# Shaping a nanobody against a bacterial acyl carrier protein

Target, a bacterial acyl carrier protein: MTFKYIIYIVEGNFINNEHRVMDKLITKYNLIFEEIFKIKVTDENKSRLVYKKYSQWDSLAQMTLIQSIEETFRIMIPFDEMMCIDSYEHGLDYLTDKLK

Starting nanobody: QVQLQESGGGLVQAGGSLRLSCAASGSGFRILRMGWYRQAPGKEREQVAGIFINGGTNYADSVKGRFTISRDNDTVYLQMNSLKPEDTAVYYCAAAITYLGNPGDFNIYWGQGTQVTVSS

Backbone model:
Amino acid sequence: MTFKYIIYIVEGNFINNEHRVMDKLITKYNLIFEEIFKIKVTDENKSRLVYKKYSQWDSLAQMTLIQSIEETFRIMIPFDEMMCIDSYEHGLDYLTDKLK
Amino acid sequence: QVQLQESGGGLVQAGGSLRLSCAASGSGFRILRMGWYRQAPGKEREQVAGIFINGGTNYADSVKGRFTISRDNDTVYLQMNSLKPEDTAVYYCAAAITYLGNPGDFNIYWGQGTQVTVSS
């Protein structure tokens, strides 16, 4: 087995583990929204989950969401970065970047 | 307008203790979250402790077990035990605050900072 072939095999296993890790991350992330807002997160409603545009997502809900994310993923979100999580999609992007 | 005022900083020998206080003053506001940050010379500001509206707390790994954050009304405290020279920094209080006249929004307020110096 050549050095290039060994690298290819390791890369393939890394990609499969990445997909499994991402699926677990999204599942936990969705559960946070579902618990706070009492909804089921779907591909259709994700675009409507926006701070101060989604009726239940006010400043208190924002702080609850930030706390739940910090506790679930064991991170600290700086105060000046809390507004990076201003929508479902932006929050997921922030979280995936923070956990690299 | 809300103002945050820190106190309790100073010079202490390694192994010693200090207690920082931060009082929020003003009217017509609600504190959603408070925390302590620090900035050492030549370094970026970092959060060392936070306290949520429900009383839950979190800590940076570098201070866990040595520092304790607590809150009494609009005043937050940081009890710092077993201090090390590496804890030398300007310590800042921060709060996420909403005004009762506009409760759908919030802003971040910072204190002026208090110097903590830990001598070896």
């Amino acid at each position: 087995m050549t050095f290039k072939y060994i690298i290819y095999i390791v890369e393939g296993n890394f990609i499969n583990n990445e997909h499994r890790v991402m699926d677990k991350l999204i599942t936990k992330y969705n559960l946070i929204f579902e618990e706070i807002f009492k909804i089921k997160v779907t591909d259709e409603n994700k675009s409507r989950l926006v701070y101060k545009k989604y009726s239940q997502w006010d400043s208190l809900a924002q702080m609850t969401l930030i706390q739940s994310i910090e506790e679930t993923f064991r991170i600290m979100i700086p105060f000046d970065e809390m507004m990076c999580i201003d929508s479902y999609e932006h929050g997921l992007d922030y979280l995936t970047d923070k956990l690299k | 307008q809300v103002q945050l005022q820190e106190s309790g900083g100073g010079l202490v020998q390694a192994g010693g203790s200090l207690r920082l206080s931060c009082a929020a003053s003003g009217s017509g506001f609600r504190i959603l979250r408070m925390g302590w940050y620090r900035q050492a010379p030549g370094k970026e500001r970092e959060q060392v402790a936070g306290i949520f509206i429900n009383g839950g707390t979190n800590y940076a790994d570098s201070v866990k077990g040595r520092f304790t954050i607590s809150r009494d009304n609009d005043t937050v405290y940081l009890q710092m035990n077993s201090l090390k020279p590496e804890d030398t920094a300007v310590y800042y209080c921060a709060a996420a605050i909403t005004y009762l006249g506009n409760p759908g929004d919030f802003n971040i307020y910072w204190g002026q900072g208090t110097q903590v110096t830990v001598s070896s």

The target site has a nonpolar patch formed by Leu60, Met63, Phe79, Met82 and Met83. The target's Tyr51, Lys52, Asp58 and Ser59 form one edge, and its Gln67, Glu70 and Met76 another. The binder meets this surface with its three variable loops, CDR1 to CDR3, and some framework residues. Numbering is sequential along each chain and follows no antibody scheme.

All structures and effects on binding here are computed, and none has been tested experimentally.

## The edges of the site

The first variant makes the swap G104L in CDR3, where the binder's Gly104 forms a backbone hydrogen bond to target Tyr51. With G104L in place, the binder is predicted to bind better, and the swap is kept. Leu104 retains that bond and adds packing against target Lys52 and Asp58. The gain probably comes from covering surface that glycine, with no side chain, leaves bare.

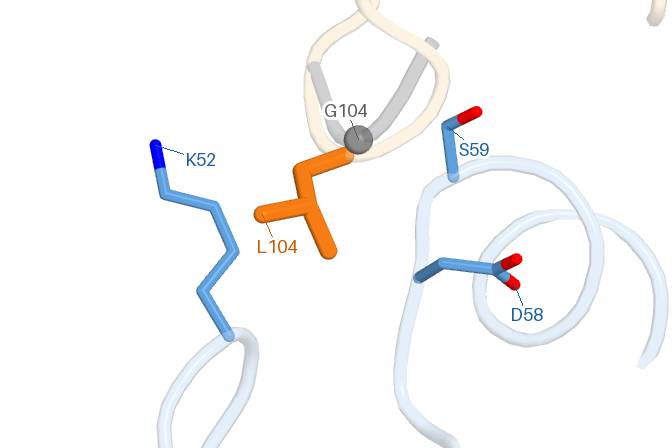
G104L beside target Lys52, Asp58 and Ser59, with the old side chain in gray, the new one in orange and target residues in blue. These views use one predicted model apiece and draw its polar contacts as dashes; the description keeps to bonds found in a majority of the models.

In CDR2, F52Y adds a hydroxyl to a ring lying against target Ile66, Gln67 and Glu70. Applied to the best design so far, it is predicted to favor binding, so G104L+F52Y goes forward. Tyr52 still rests on target Gln67 and Glu70 and now hydrogen-bonds to the latter. Tyrosine likely suits this edge because it offers the carboxylate a donor while preserving the ring.

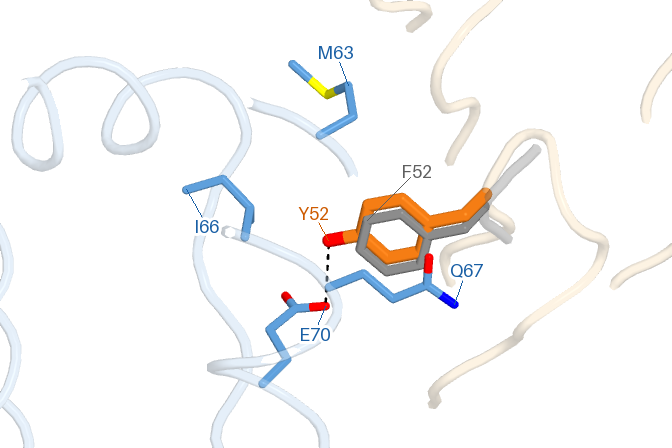
F52Y with target Met63, Ile66, Gln67 and Glu70.

L104F enlarges the binder leucine that lies against target Asp58. The binder bearing it is expected to stick about as well as the best design so far, and leucine stays. Phe104 keeps the backbone bond and spreads over target Lys52, Ser55, Trp57 and Asp58, but the wider coverage apparently adds little.

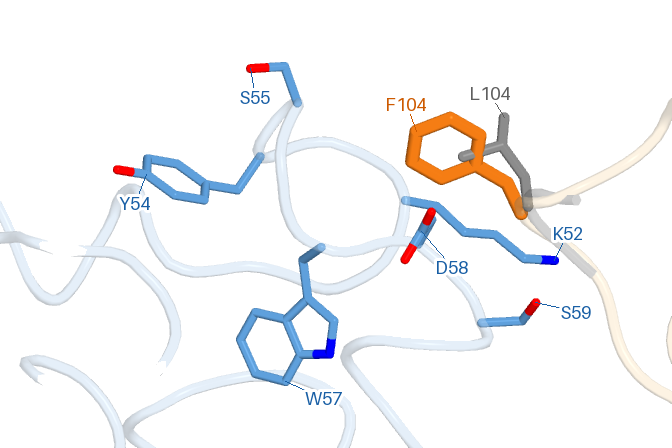
L104F with target Lys52, Ser55, Trp57 and Asp58.

G56S changes a CDR2 glycine that only grazes target Gln67. With serine there, predicted binding is about the same, and the swap is set aside. Ser56 settles against that glutamine while the binder's Asn54 loses its hydrogen bond to it, so the two changes may cancel.

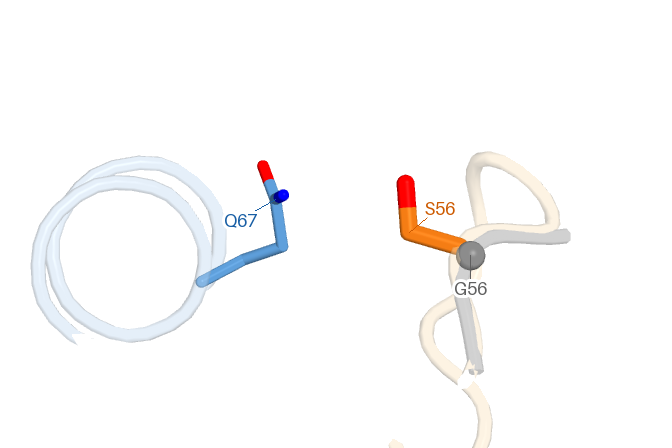
G56S beside target Gln67.

## The nonpolar patch and its borders

F106I replaces a CDR3 ring that touches target Tyr51, Ser59, Met63, Met82 and Met83. The swap is computed to be neutral for binding, and Phe106 stays. Ile106 contacts just Ser59 and Gln62 on the target, while the binder's Arg30 and Ile53 pick up target Leu60. Those gains may compensate, or a medium-sized nonpolar side chain may simply be enough.

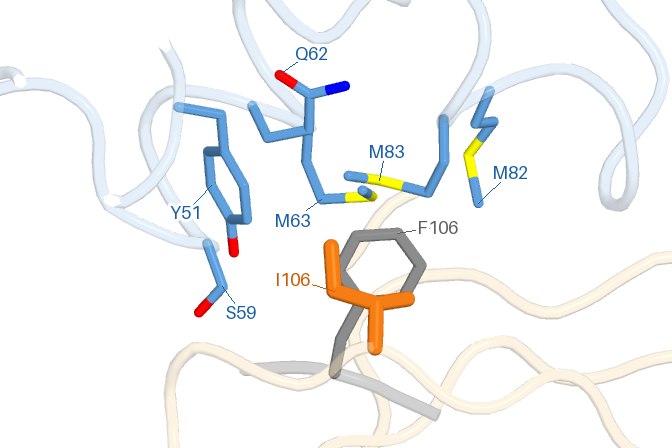
F106I among target Tyr51, Ser59, Gln62, Met63, Met82 and Met83.

L32A shortens a CDR1 leucine resting on target Ser59 and Met63. This variant is expected to stick far less well than the best design so far and is dropped. Ala32 reaches only target Met63, which loses its contacts with the binder's Arg33 and Ala96. Leucine seems both to fill space and to support its neighbors' packing.

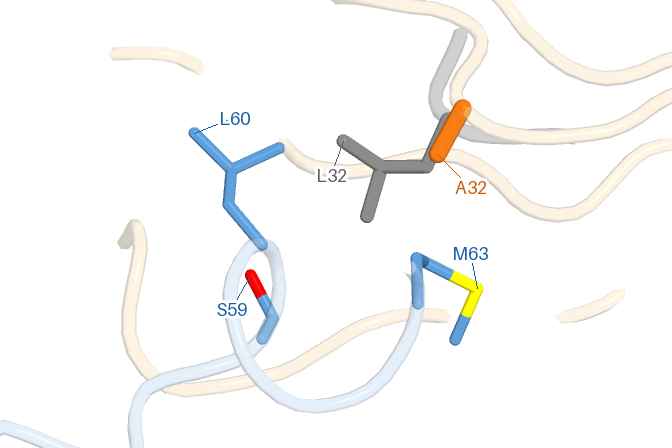
L32A with target Ser59, Leu60 and Met63.

A95W+D105W+I108W puts three tryptophans into CDR3. Beforehand, the binder's Ala95 brushes target Phe79, its Asp105 forms a salt bridge with target Lys52, and its Ile108 lies on target Phe79 and Met82. With all three in place, predicted binding is far worse, and none is kept.

Trp95 finds no steady contact, Trp105 trades the salt bridge for packing, and Trp108 touches the same partners as isoleucine. The binder's Arg33 also loses its links to target Glu70, Ile77 and Phe79. The added bulk may shift the fit, though no single swap can be blamed.

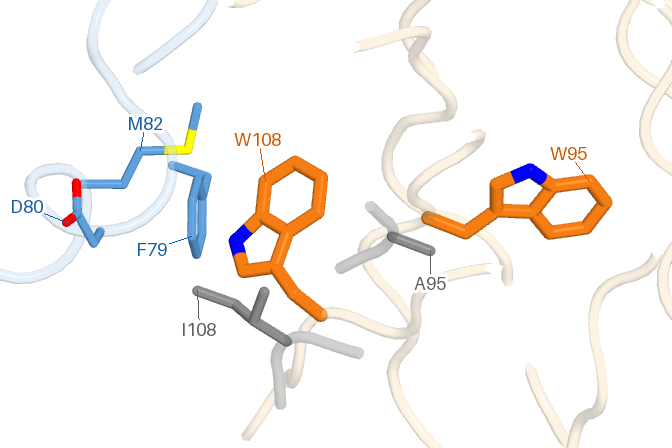
I108W and A95W with target Phe79, Asp80 and Met82.

Y52M+N58Q+P103R alters both borders. The binder's Tyr52 and Asn58 each hydrogen-bond to target Glu70, and its Pro103 bonds through the backbone to target Ser59. Applied to the best design so far, the set is predicted to disfavor binding strongly and is discarded. Arg103 gains a salt bridge to target Asp58, Met52 touches target Gln67, and Gln58 touches target Met76. Both hydrogen bonds to the glutamate disappear, which may outweigh the new charge pair.

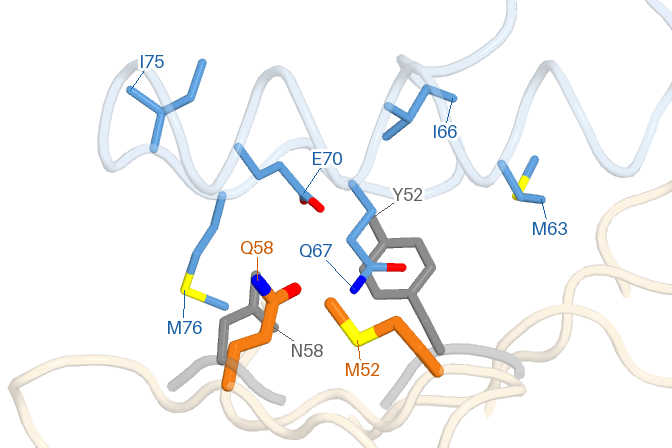
Y52M and N58Q with target Gln67, Glu70, Ile75 and Met76.

A95E places an acid where the binder's alanine skims target Phe79. The resulting binder is expected to hold on about as well as the best design so far, which remains unchanged. Glu95 hardly reaches the ring either, probably explaining why its charge matters so little.

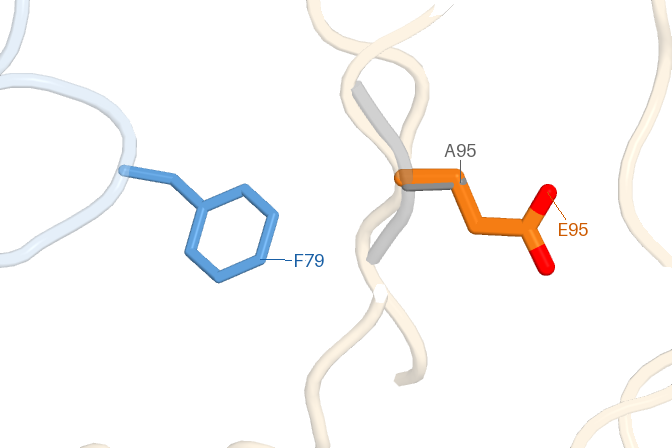
A95E near target Phe79.

F106G removes the binder ring that spans target Tyr51, Ser59 and the methionines of the patch. With glycine in place, the binder is predicted to bind worse, and the swap is rejected. Gly106 makes only glancing contact with target Ser59, and the binder's Leu104 switches its backbone bond from target Tyr51 to Ser59. Since isoleucine is tolerated, the position appears to need some bulk, though not necessarily a ring.

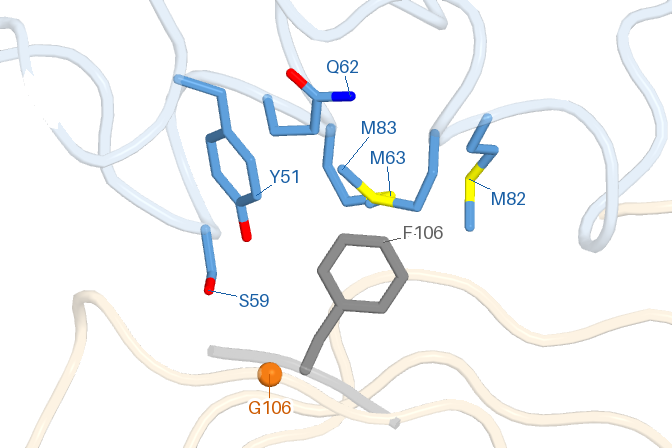
F106G with target Tyr51, Ser59, Met63, Met82 and Met83.

## Around target Ser59 and Glu70

L32F+T98F+D105H changes three binder residues: the leucine on target Ser59 and Met63, a threonine just within reach of target Ser59, and the aspartate paired with target Lys52. Together they are computed to weaken binding greatly and are not carried forward.

Phe32 adds contact with target Leu60, Phe98 has no stable partner, and His105 meets the lysine through packing and a hydrogen bond in place of the salt bridge. The binder's Arg33 and Ala96 come away from target Met63. Crowding or the lost charge pair could be responsible, but this variant cannot separate them.

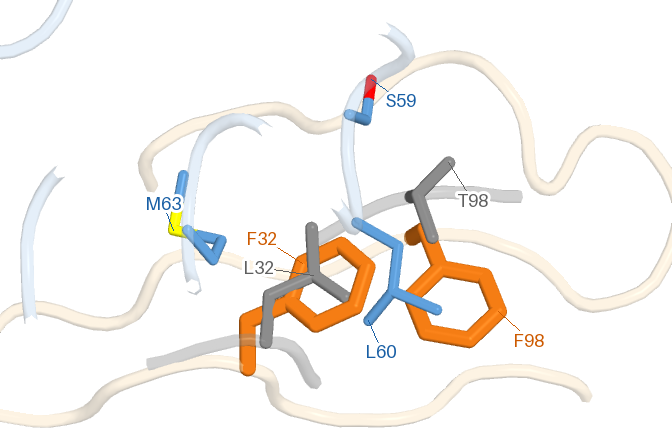
L32F and T98F with target Ser59, Leu60 and Met63.

Y52T+P103E+F106N replaces the binder's tyrosine at target Glu70, its proline at target Ser59 and its phenylalanine on the patch. The binder bearing these swaps is expected to stick far worse than the best design so far, and they are dropped. No reliable bound arrangement emerges, so contacts cannot explain the result. Losing two aromatic side chains at once is one possible cause.

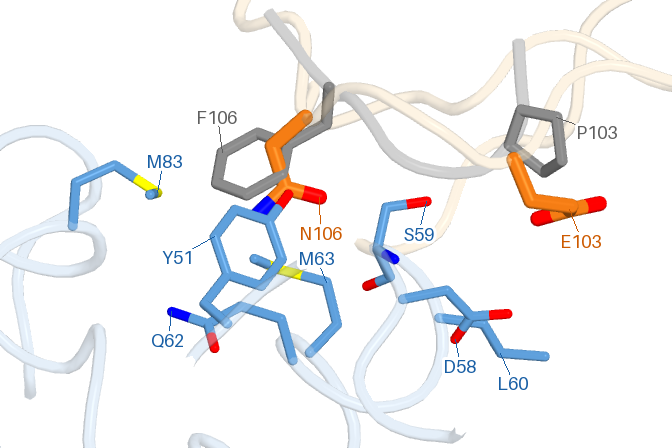
F106N and P103E with target Tyr51, Asp58, Ser59, Gln62 and Met63.

Y52M+P103R+L104F changes the same tyrosine and proline, along with the binder leucine against target Asp58. With this trio in place, modeled binding is much poorer, and the best design so far stands. Arg103 forms a salt bridge to target Asp58 and bonds to the backbone of target Ser55, while Phe104 reaches target Trp57. Met52, however, loses target Glu70. Because L104F alone is neutral, suspicion falls on the other two swaps or on the combination.

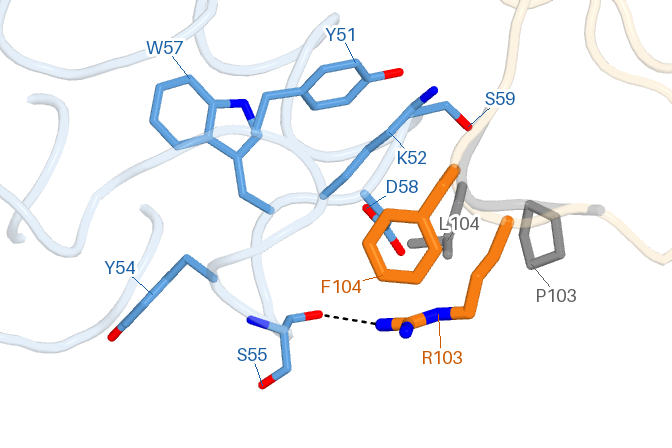
L104F and P103R with target Lys52, Ser55, Trp57, Asp58 and Ser59.

N58M exchanges the CDR2 amide that hydrogen-bonds to target Glu70 for a nonpolar chain. Applied to the best design so far, it is predicted to disfavor binding, so Asn58 stays. Met58 lies against the glutamate but cannot donate a hydrogen bond, which likely leaves the carboxylate less well satisfied.

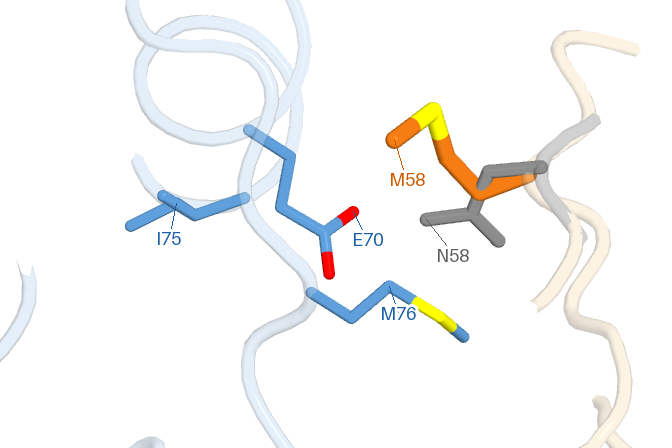
N58M with target Glu70, Ile75 and Met76.

## Around target Phe79 and Leu60

G35L+Y52D+T98A alters a CDR1 glycine grazing target Phe79, the binder tyrosine bonded to target Glu70, and the binder threonine near target Ser59. This variant is expected to hold the target far less well and is set aside. Leu35 gains contact with target Phe79 as the binder's Tyr37 loses its packing there, and Ala98 remains peripheral. Asp52 brings a negative charge close to target Glu70, and the binder's Asn54 and Asn58 lose their bonds to target Gln67 and Glu70. Repulsion is a plausible contributor, although it is not tested alone.

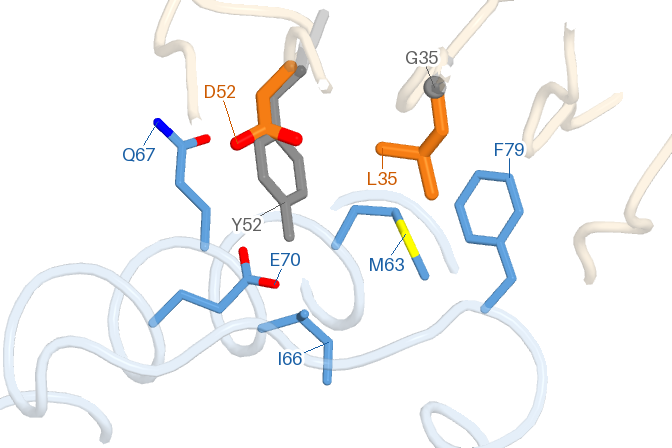
Y52D and G35L with target Gln67, Glu70 and Phe79.

A95L enlarges the CDR3 alanine at the fringe of target Phe79. With leucine in place, predicted binding is essentially unchanged, and alanine is retained. Leu95 still scarcely meets the ring, and the binder's Ala96 loses contact with target Met63. As with glutamate, the side chain seems poorly placed to contribute.

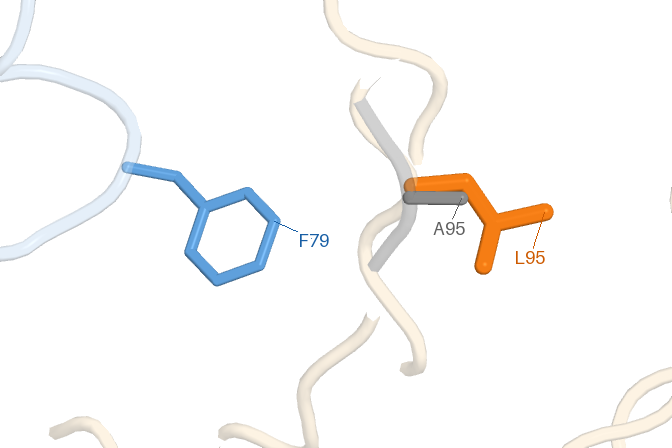
A95L near target Phe79.

R33A+G50T+F106I involves all three loops. The binder's Arg33 touches target Met63, Phe79 and Met82, forms a salt bridge with target Glu70 and bonds to the backbone of target Ile77. Its Gly50 has no steady contact, and its Phe106 covers the methionines of the patch. Applied to the best design so far, the set is predicted to favor binding, and all three swaps are kept.

Ala33 and Thr50 both meet target Phe79, while Ile106 rests on target Ser59 and Gln62. In the binder's framework, Tyr37 shifts its packing from target Phe79 to Pro78, and Gln47 takes over the bond to target Ile77. Removing the long arginine may let threonine and its neighbors settle around the target's ring. F106I alone is neutral, which points to the other swaps or to cooperation among the three, without singling one out.

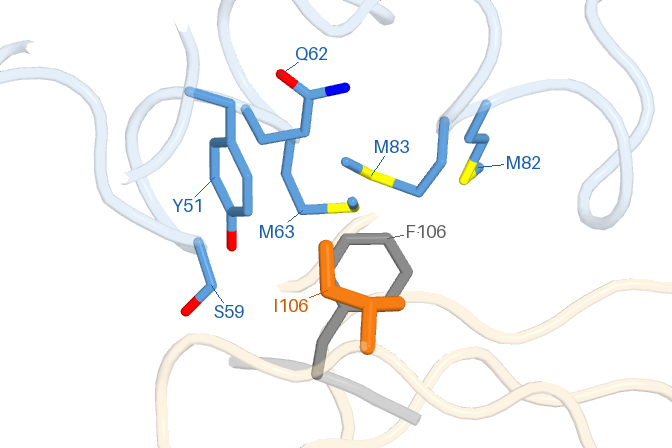
F106I with target Tyr51, Ser59, Gln62, Met63, Met82 and Met83.

I53V trims a CDR2 isoleucine lying against target Leu60. The binder bearing it is expected to stick about as well as the best design so far, so Ile53 stays. Val53 nearly loses touch with that leucine, while the binder's Leu104 gains packing on target Tyr51. The weakened contact is probably minor or offset.

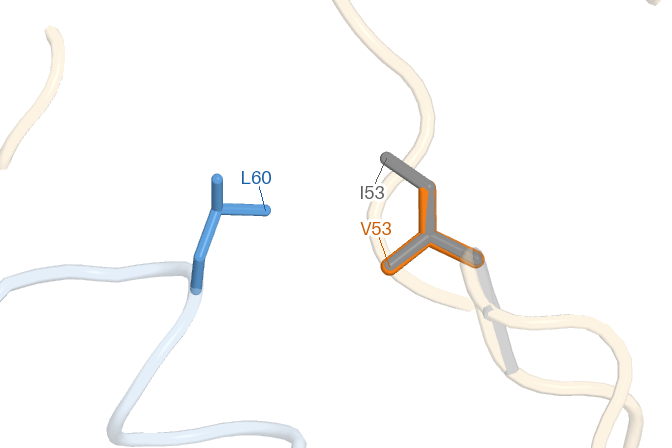
I53V beside target Leu60.

## The whole interface

The best design overall carries R33A+G50T+F52Y+G104L+F106I. It is predicted to bind far better than the starting nanobody, and its interface is modeled with confidence.

Final sequence: QVQLQESGGGLVQAGGSLRLSCAASGSGFRILAMGWYRQAPGKEREQVATIYINGGTNYADSVKGRFTISRDNDTVYLQMNSLKPEDTAVYYCAAAITYLGNPLDINIYWGQGTQVTVSS

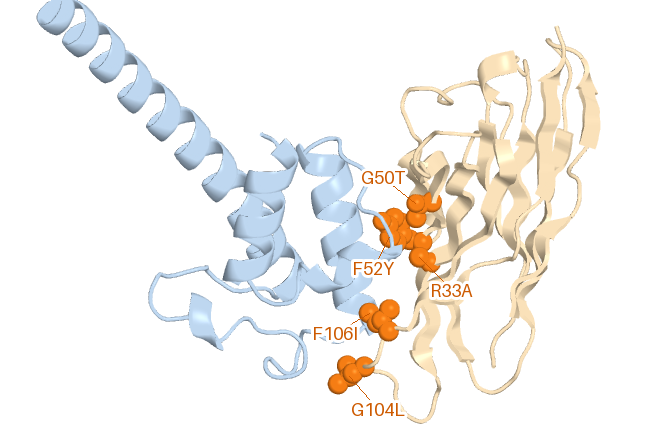
The final complex, with the target in pale blue, the binder in pale orange and side chains that differ from the start as orange spheres.

The predictions favor hydrogen-bond donors facing target Glu70, with tyrosine at binder position 52 and asparagine at 58. They also favor leucine at binder position 32, against target Ser59 and Met63, and a sizable nonpolar side chain at 104, over target Lys52 and Asp58, where leucine and phenylalanine do about equally well. Binder position 106 accepts either isoleucine or phenylalanine.

Around target Phe79, the favored arrangement uses the binder's compact Ala33 and Thr50, tested only together and with Ile106. It also retains the binder's Ile108 on that ring, the salt bridge from its Asp105 to target Lys52, and CDR3 backbone bonds to target Tyr51 and Ser59.

In the binder, the predictions argue against alanine at 32, glycine at 106 and methionine at 58. Combined swaps suggest, less directly, avoiding an acid beside target Glu70, the loss of the binder's Tyr52 or Asp105, and several bulky additions at once. The single swaps tried at binder positions 53, 56 and 95 make little predicted difference.